Target, a phosphopantetheine-containing protein from cyanobacteria: MMLSLEQIQQKSHDVVLEVLPNVTSEELEYDTDLFSIGLDSITAMSLVLTLQETFEVAFETSEISFDNFRTLGNIVELIEKKYTGLSQDAESLSAVN

Starting antibody Fv: VH: EVKLEESGGGLVQPGGSMKLSCAASGFNFGKYAMDWVRQSPEKGLEWVAEIDRKSFDYAIHYAESVKGRFTVSRDDSKSSVYLQMNSLRAEDTGIYYCSGGLFGYWGQGTLVTVSA VL: QVVLTQSPGIMSASPGEKVTITCSASSSLIGIYWFQQKPGTSPKLWIYSTSKLISGVPARFRGSGSGTSYSLTISRMEAEDAATYYCQQYSKVPPTFGGGTKLEIK

This is the structural model for those sequences.
């Protein structure tokens, strides 16, 4: 299956529900602040690790921040960037010459 | 510097076959899905095919307009992606671009002309 | 599949003029991309995630919108901005492109 943004959103949604089992699908909207529904430092680490496994990406230390994981929208954008290479930017993409 | 270079285009008669190649350098080729996109005056930009990276089992998808006639493949050891085009039609005429990283990188394109 | 309708198809603008190009989607999207293409060259990714400028894109460019309605704005037209602009979506499969807006300098 092609990984469209909607597929990334659906998979991320399922990961959040796995990491926060007391949250219902209806409580979890695209712009919902995940920290307001129970995400904390410990579950955020679980979220990061599970997202890395699910999407087969590696987040840089600078990418691991509350702002990047605050909403489903933030997560979708971050995964999109990892797939396009934009977040691995200048050195790995431009310096090879 | 990311570089994608298509080759293999040319003139072909309807019903004929042609294979396009795209050689990539300057990025970690095996970490990205690769796509073929074509452009014509009549239809503009049209996505043709995608082949995903190894970690997604090289999953393959085609536009309905080419399904059954075109085959996409990749060879990660050569940092290359290919498009085998069979049963070509006049409406397949256009510039064929190789694109990587979900359309973040584009080659210069190769012209395919299908004409009697 | 999602149809993207761009408007206008062709327009001209004088240096310094504000330019707005629109992209309307047949169903709601999470976001869109914009590409710039000059004659004889391939498309170049210009704006991603609706509003984020690719490195090197002049700050006079702005992307905005949500749902089914998106736009690309140039606050002050420059001669080098003359090109064809395409919107593109990959919120839904298959990825689809708008028909393009050819922007000419007066």
């Amino acid at each position: 299956m092609m990984l469209s943004l909607e597929q990334i959103q659906q998979k991320s949604h399922d990961v959040v529900l796995e990491v926060l089992p007391n949250v219902t699908s209806e409580e979890l909207e695209y712009d919902t602040d995940l920290f307001s529904i129970g995400l904390d430092s410990i579950t955020a680490m679980s979220l990061v690790l599970t997202l890395q496994e699910t999407f087969e990406v590696a987040f840089e230390t600078s990418e691991i921040s509350f702002d990047n994981f605050r909403t489903l929208g933030n997560i979708v954008e971050l995964i999109e960037k990892k797939y396009t290479g934009l977040s691995q930017d200048a050195e790995s993409l431009s310096a090879v010459n | 510097e990311v570089k994608l270079e298509e080759s293999g285009g040319g003139l072909v008669q309807p019903g004929g076959s042609m294979k396009l190649s795209c050689a990539a350098s300057g990025f970690n080729f095996g970490k990205y899905a690769m796509d073929w996109v074509r452009q014509s005056p009549e239809k503009g930009l049209e996505w043709v095919a995608e082949i995903d990276r190894k970690s997604f089992d090289y999953a393959i998808h085609y536009a309905e307009s080419v399904k059954g006639r075109f085959t996409v493949s990749r060879d990660d050891s050569k940092s290359s992606v290919y498009l085998q085009m069979n049963s070509l039609r006049a409406e397949d005429t256009g510039i064929y671009y190789c694109s990587g990283g979900l359309f973040g990188y584009w080659g210069q394109g190769t012209l395919v002309t299908v004409s009697a | 599949q999602v149809v993207l309708t761009q408007s206008p198809g062709i327009m001209s603008a004088s240096p310094g003029e504000k330019v707005t190009i629109t992209c309307s989607a047949s169903s709601s999207l999470i976001g869109i991309y914009w590409f710039q293409q000059k004659p004889g060259t391939s498309p170049k990714l210009w704006i991603y995630s609706t509003s984020k400028l690719i490195s090197g894109v002049p700050a006079r460019f702005r992307g905005s919108g949500s749902g089914t309605s998106y736009s690309l704005t140039i606050s002050r037209m420059e001669a080098e901005d003359a090109a064809t602009y395409y919107c593109q979506q990959y919120s839904k499969v298959p990825p689809t492109f708008g028909g393009g807006t050819k922007l000419e300098i007066k």

Antibody residues are labelled heavy or light and numbered sequentially along each chain; all others belong to the target. Every structure here is computed, and every statement about binding is inferred from those structures, with nothing measured.

The site brings together the target's N-terminus, a patch around Phe55 and Glu56, and the helix running through Glu77, Glu80 and Tyr83, with the tail beyond it. At the start, light CDR3 lies along Met2 to Glu6, light Tyr33 and light Ser49 hydrogen-bond to Glu80, and heavy Tyr32, Phe56 and Leu102 gather around Tyr83.

## Step 1: Light CDR3

What happens with light Tyr90 to Arg, light Ser91 to Asp and light Val93 to Leu?

Prediction: The trio is expected to reduce affinity sharply.

Light Tyr90 and Ser91 originally pair their backbones with Leu5 and Glu6, while light Val93 rests on Met2. The variant has no reliable pose. Placing Asp near acidic Glu6 may hurt, though the mutations cannot be separated.

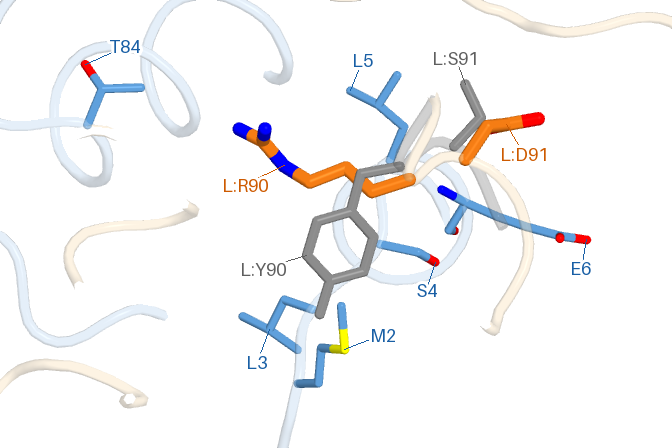
Light Tyr90 to Arg and Ser91 to Asp near Met2 to Glu6, with old side chains gray, new ones orange and target residues blue. Here and below, any dashes link polar atoms that lie close in one sampled model; a bond that most other predictions lack is treated as absent in the text.

## Step 2: Both CDR1 loops and light CDR3

How do heavy Gly26 to Thr, light Tyr33 to Asn and light Val93 to Tyr fare?

Prediction: Expected affinity falls steeply.

No convincing complex forms. Light Tyr33 both hydrogen-bonds to Glu80 and leans on it, and the shorter Asn may not reach. Tyr at light 93 could also crowd Met2.

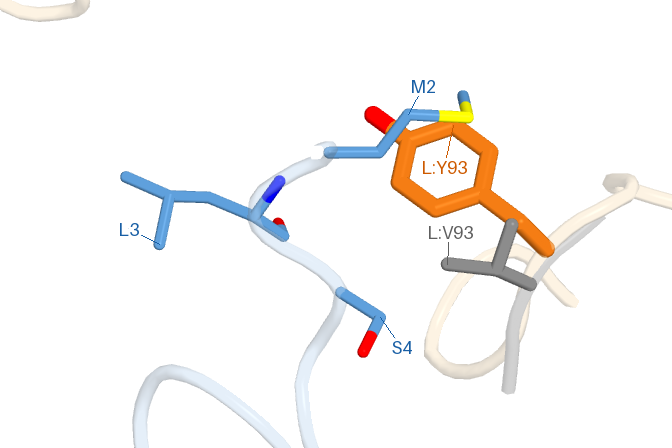
Light Val93 to Tyr beside Met2, Leu3 and Ser4.

## Step 3: Heavy CDR1 and light CDR3

What about heavy Gly26 to Met, heavy Tyr32 to Lys and light Tyr90 to Ile?

Prediction: Affinity is expected to stay about the same, and the starting design is retained.

Heavy Met26 finds no lasting contact, and heavy Lys32 only grazes Tyr83 and Gly85, where the ring had packed. Light Ile90 trades Met2 and Ser4 for packing on Leu5, keeping the backbone hydrogen bond. Heavy Arg53 gains a salt bridge to Glu56, so gains and losses may cancel.

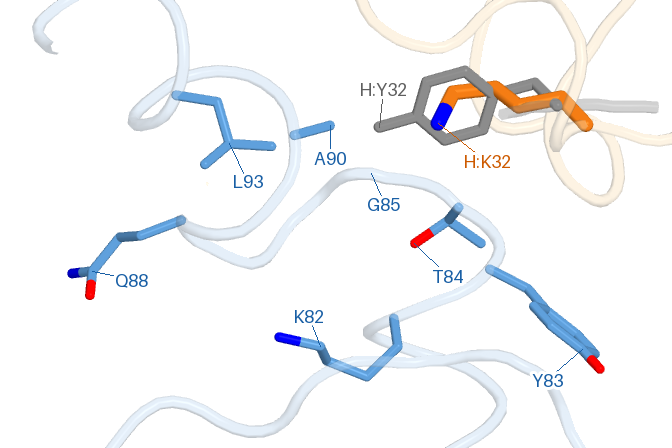
Heavy Tyr32 to Lys near Tyr83, Thr84 and Gly85.

## Step 4: Light 92

What does light Lys92 to Trp do alone?

Prediction: It is expected to reduce affinity greatly.

Light Lys92 lies against Glu6 and forms a salt bridge with it. With Trp, the pose becomes uncertain, probably because a bulky neutral ring cannot replace that charge pairing.

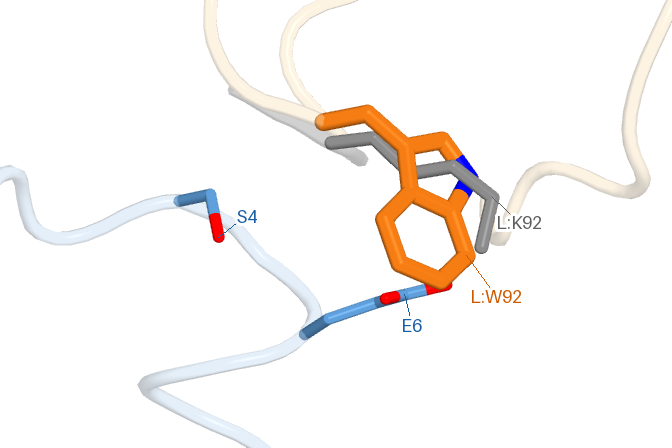
Light Lys92 to Trp beside Ser4 and Glu6.

## Step 5: Both CDR1 loops and light CDR3

How does the design respond to heavy Phe27 to Trp, light Ile30 to Lys and light Val93 to Leu?

Prediction: A large drop in affinity is expected.

Heavy Phe27 only brushes Leu93, but light Ile30 nestles among Leu5, Glu6, Gln9 and Tyr30. Putting a charge into that partly hydrophobic patch is one possible reason the variant lacks a dependable pose.

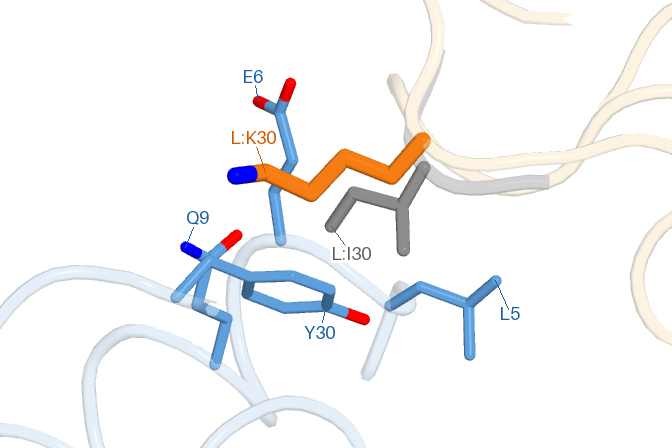
Light Ile30 to Lys among Leu5, Glu6, Gln9 and Tyr30.

## Step 6: Both CDR2 loops and light CDR3

What follows from heavy Arg53 to Asp, light Ser49 to Arg and light Ser91 to Phe?

Prediction: Together they are expected to reduce affinity severely.

All three original residues make hydrogen bonds: heavy Arg53 to the backbone of Phe55 and Glu56, light Ser49 to Glu80, and light Ser91 to Ser4 and Glu6. No credible pose remains, and any of the three mutations could be responsible.

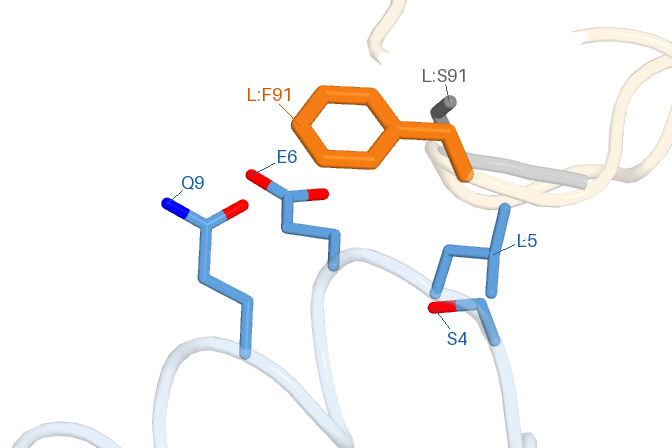
Light Ser91 to Phe near Ser4, Leu5, Glu6 and Gln9.

## Step 7: Both CDR2 loops and light CDR1

What if we combine heavy Glu50 to Met, light Ile30 to Tyr and light Ser49 to Lys?

Prediction: Much lower affinity is expected.

The original residues touch Met2, the Leu5 patch and Glu80, respectively. The variant cannot be placed with confidence, perhaps because both light-chain replacements need more room than the interface offers.

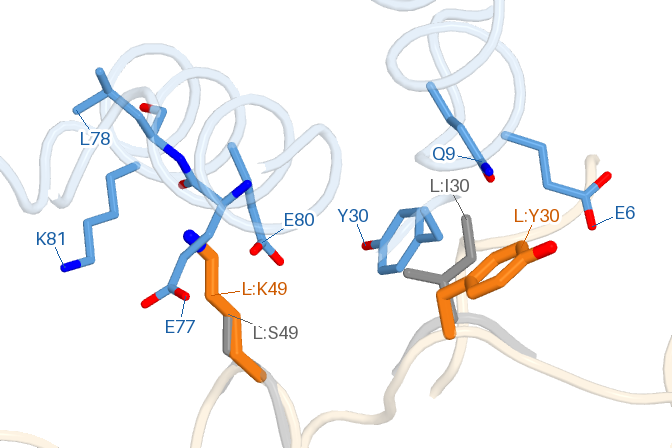
Light Ile30 to Tyr and Ser49 to Lys near Glu6, Gln9, Tyr30 and Glu80.

## Step 8: Light 90

What is the effect of light Tyr90 to Trp?

Prediction: This mutation is expected to enhance affinity, giving a new best design so far.

Light Trp90 keeps the backbone bond to Leu5 and the contact with Ser4. It leaves Met2 and packs against Leu5, Ile8 and Glu80. The broader ring appears to bridge two helices, outweighing small packing losses elsewhere.

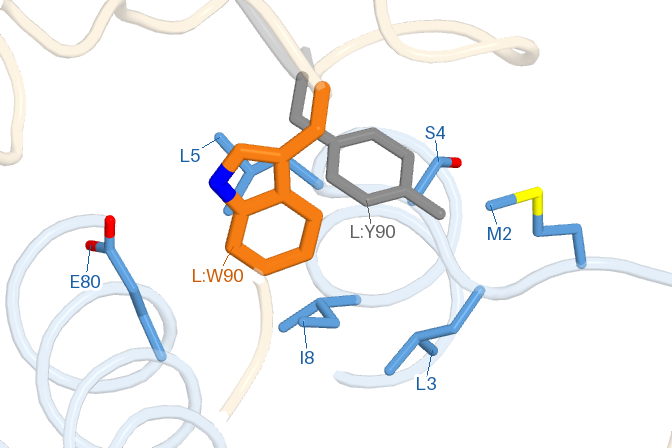
Light Tyr90 to Trp among Ser4, Leu5, Ile8 and Glu80.

## Step 9: Heavy 104

With light Trp90 in place, what does heavy Gly104 to Thr do?

Prediction: Affinity is expected to rise, and the mutation is carried forward.

Gly made no lasting contact. Heavy Thr104 hydrogen-bonds to the backbone of Thr84 and packs on Leu86. Its hydroxyl and methyl groups seem well suited to a spot offering both a polar backbone and a hydrophobic neighbour.

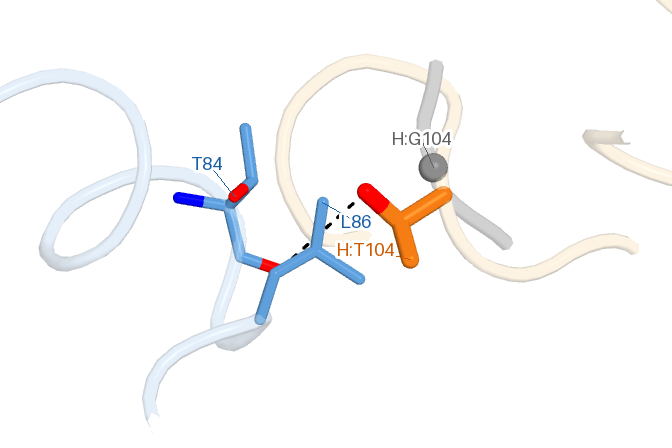
Heavy Gly104 to Thr beside Thr84 and Leu86.

## Step 10: Light 49

How does light Ser49 to Lys fare on its own?

Prediction: It is expected to reduce affinity markedly.

The hydrogen bond to Glu80 becomes a salt bridge, but heavy Thr104 loses its bond to Thr84. The longer side chain may shift the target's helix, so that an attractive charge pair costs more than it brings.

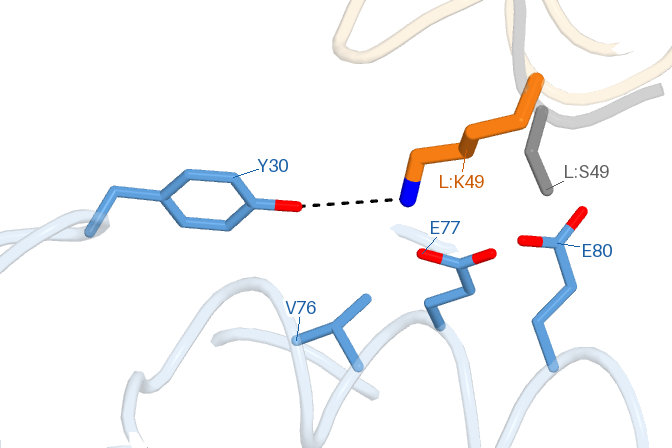
Light Ser49 to Lys near Glu77 and Glu80.

## Step 11: Both CDR1 loops and light CDR2

What comes of heavy Asn28 to Thr, light Gly31 to Ser and light Lys52 to Gly?

Prediction: The set is expected to enhance affinity, and all three join the best design so far.

Heavy 28 makes no steady contact before or after, and light 31 still only skims Leu5. Light Gly52 gives up a salt bridge to Glu77. The contacts do not explain the gain, but that bridge appears dispensable.

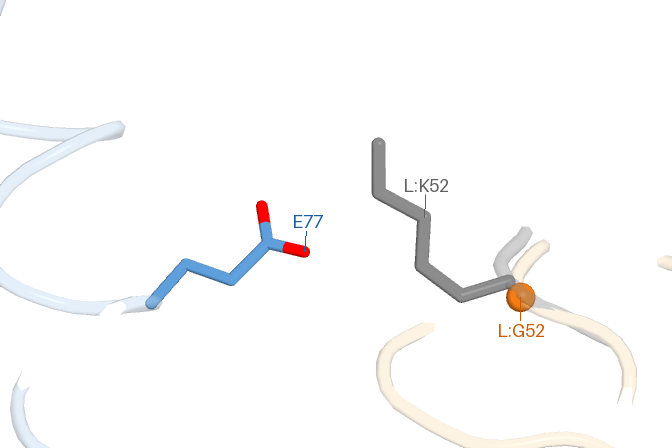
Light Lys52 to Gly beside Glu77.

## Step 12: Both CDR2 loops

What about heavy Phe56 to Leu, light Ser49 to Lys and light Ser55 to Asn?

Prediction: Expected affinity drops heavily.

Heavy Phe56 had packed on Glu56 and Tyr83, while light Ser55 had no stable partner. The variant has no trustworthy pose. Since light Lys49 is unfavorable alone, this says little about the other two mutations.

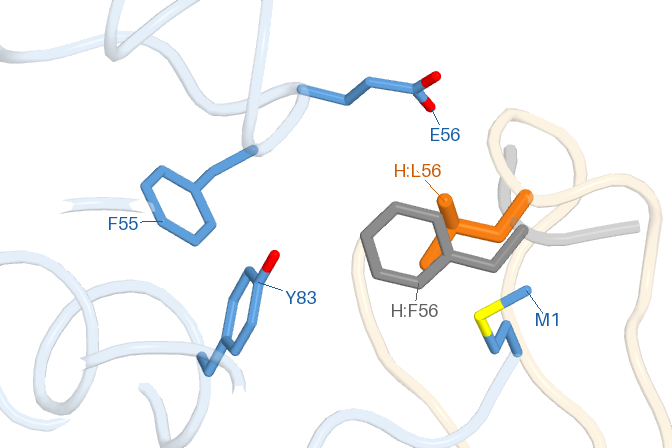
Heavy Phe56 to Leu near Phe55, Glu56 and Tyr83.

## Step 13: Heavy CDR2, light CDR1 and light CDR3

How do heavy Ser55 to Leu, light Ile30 to Gly and light Val93 to Leu work out?

Prediction: They are expected to reduce affinity by a wide margin.

Heavy Ser55 only grazed Glu56, whereas Gly at light 30 removes the side chain covering Leu5, Glu6 and Gln9. The pose is unresolved. Every variant replacing light Ile30 has done poorly, but so has every one carrying light Leu93, and neither change is isolated.

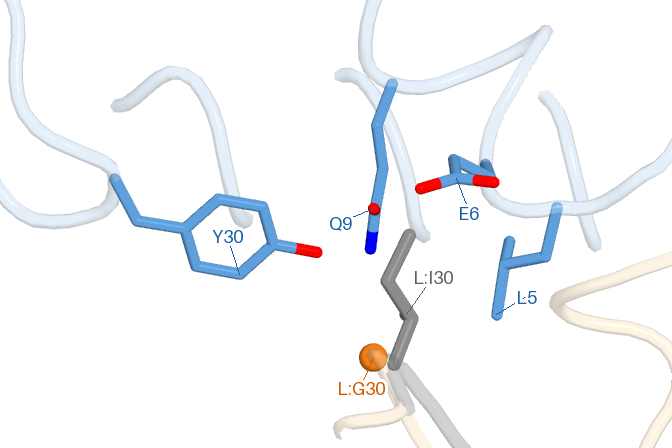
Light Ile30 to Gly among Leu5, Glu6, Gln9 and Tyr30.

## Step 14: Both CDR3 loops

What happens with heavy Thr104 to Trp, heavy Tyr105 to Asp and light Trp90 to Ile?

Prediction: A major loss of affinity is expected.

Heavy Trp104 packs on Thr84 and Gly85 but lacks the bond to the Thr84 backbone. Light Ile90 holds Leu5 while losing Ser4, Ile8 and Glu80. Heavy Asp105 adds hydrogen bonds to the Leu86 backbone and Ser87, apparently too little to offset replacing two favorable residues.

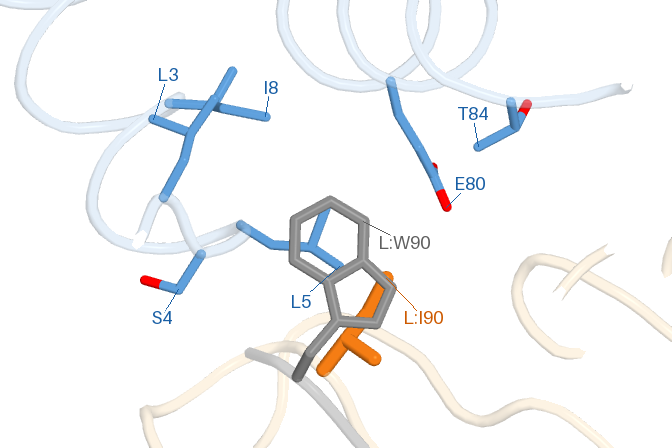
Light Trp90 to Ile near Ser4, Leu5, Ile8 and Glu80.

## Step 15: Heavy 53

What does heavy Arg53 to Tyr do?

Prediction: The swap is expected to reduce affinity.

Heavy Arg53 donates a hydrogen bond to the backbone of Glu56, while Tyr merely brushes Tyr83. A long, flexible, positive side chain probably suits this acidic edge better than a rigid ring.

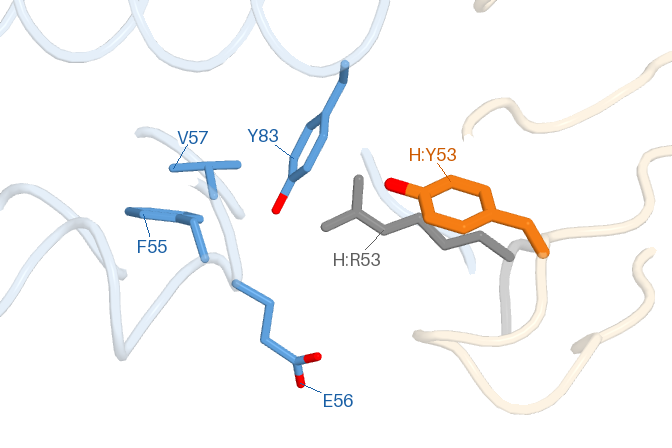
Heavy Arg53 to Tyr near Phe55, Glu56 and Tyr83.

## Step 16: Heavy CDR2 and both CDR3 loops

What results from heavy Asp52 to Asn, heavy Tyr105 to Thr and light Val93 to Ser?

Prediction: Higher affinity is expected, and all three are kept.

Heavy Tyr105 only skimmed Thr84 and Gly85, whereas Thr packs on Leu93. Light Ser93 loosens the contact with Met2, and heavy 52 still has no steady partner. Elsewhere, heavy Lys31 gains a salt bridge to Asp89 and heavy Arg53 packs on Tyr83. A better hold on the tail may explain the gain, though no single mutation can be credited.

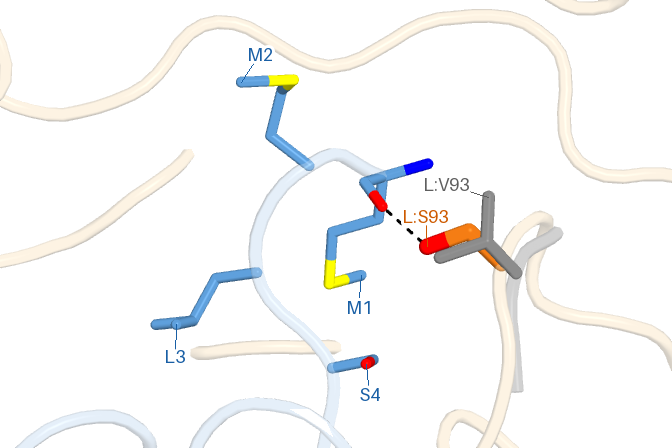
Light Val93 to Ser beside Met1 to Ser4.

## Step 17: Light 90

What is the effect of light Trp90 to Val?

Prediction: This is expected to reduce affinity drastically.

No well-defined pose survives. Val is probably too small to span Ser4, Leu5, Ile8 and Glu80 as Trp does.

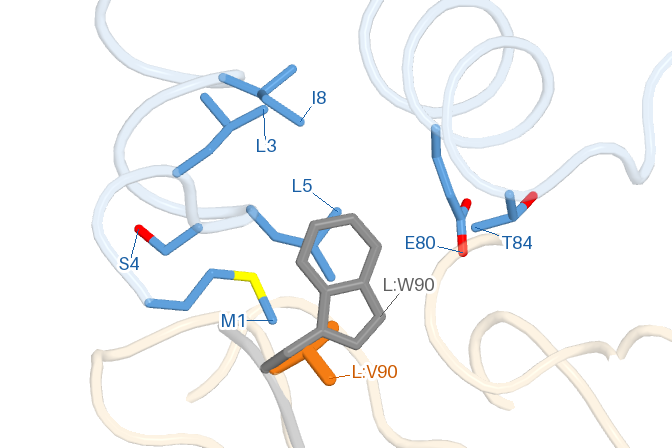
Light Trp90 to Val near Ser4, Leu5, Ile8 and Glu80.

## What the target wants

The best design overall comes from step 16: VH: EVKLEESGGGLVQPGGSMKLSCAASGFTFGKYAMDWVRQSPEKGLEWVAEINRKSFDYAIHYAESVKGRFTVSRDDSKSSVYLQMNSLRAEDTGIYYCSGGLFTTWGQGTLVTVSA VL: QVVLTQSPGIMSASPGEKVTITCSASSSLISIYWFQQKPGTSPKLWIYSTSGLISGVPARFRGSGSGTSYSLTISRMEAEDAATYYCQQWSKSPPTFGGGTKLEIK

It carries heavy Thr28, Asn52, Thr104 and Thr105, with light Ser31, Gly52, Trp90 and Ser93. Its modelled interface is confident, and its expected affinity is far above that of the start.

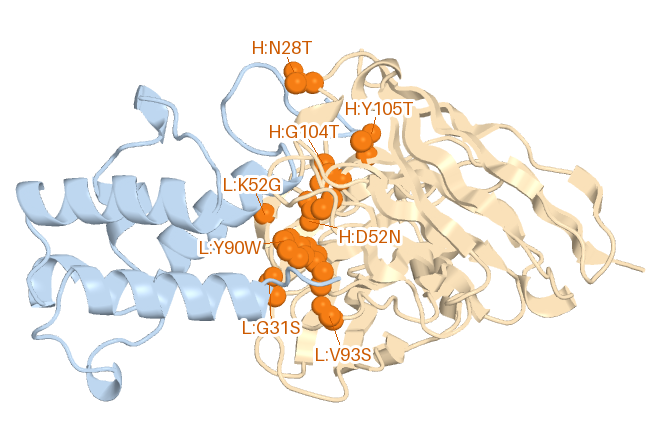
The final complex, target pale blue and antibody pale orange, with side chains that differ from the start as orange spheres.

At the N-terminal helix, the predictions favor a large aromatic at light 90 reaching Leu5, Ile8 and Glu80, backbone pairing through light 90 and 91, and Lys at light 92 facing Glu6. They also support keeping hydrophobic light Ile30, though only from combined mutations.

At Glu80, they favor a small hydrogen-bonding side chain at light 49, alongside light Tyr33. On the heavy chain, they favor Arg at 53 for the Glu56 backbone and Thr at 104 for Thr84 and Leu86. Heavy Tyr32, Phe56 and Leu102 surround Tyr83, and the final model holds the tail through heavy Thr28, Lys31 and Thr105, although none of these is tested alone.

The predictions argue against shrinking light Trp90, swapping light Lys92 or heavy Arg53 for an aromatic, and putting Lys at light 49. A salt bridge is not automatically a gain here: expected affinity falls when one is added at Glu80, and rises in a variant that drops the one at Glu77.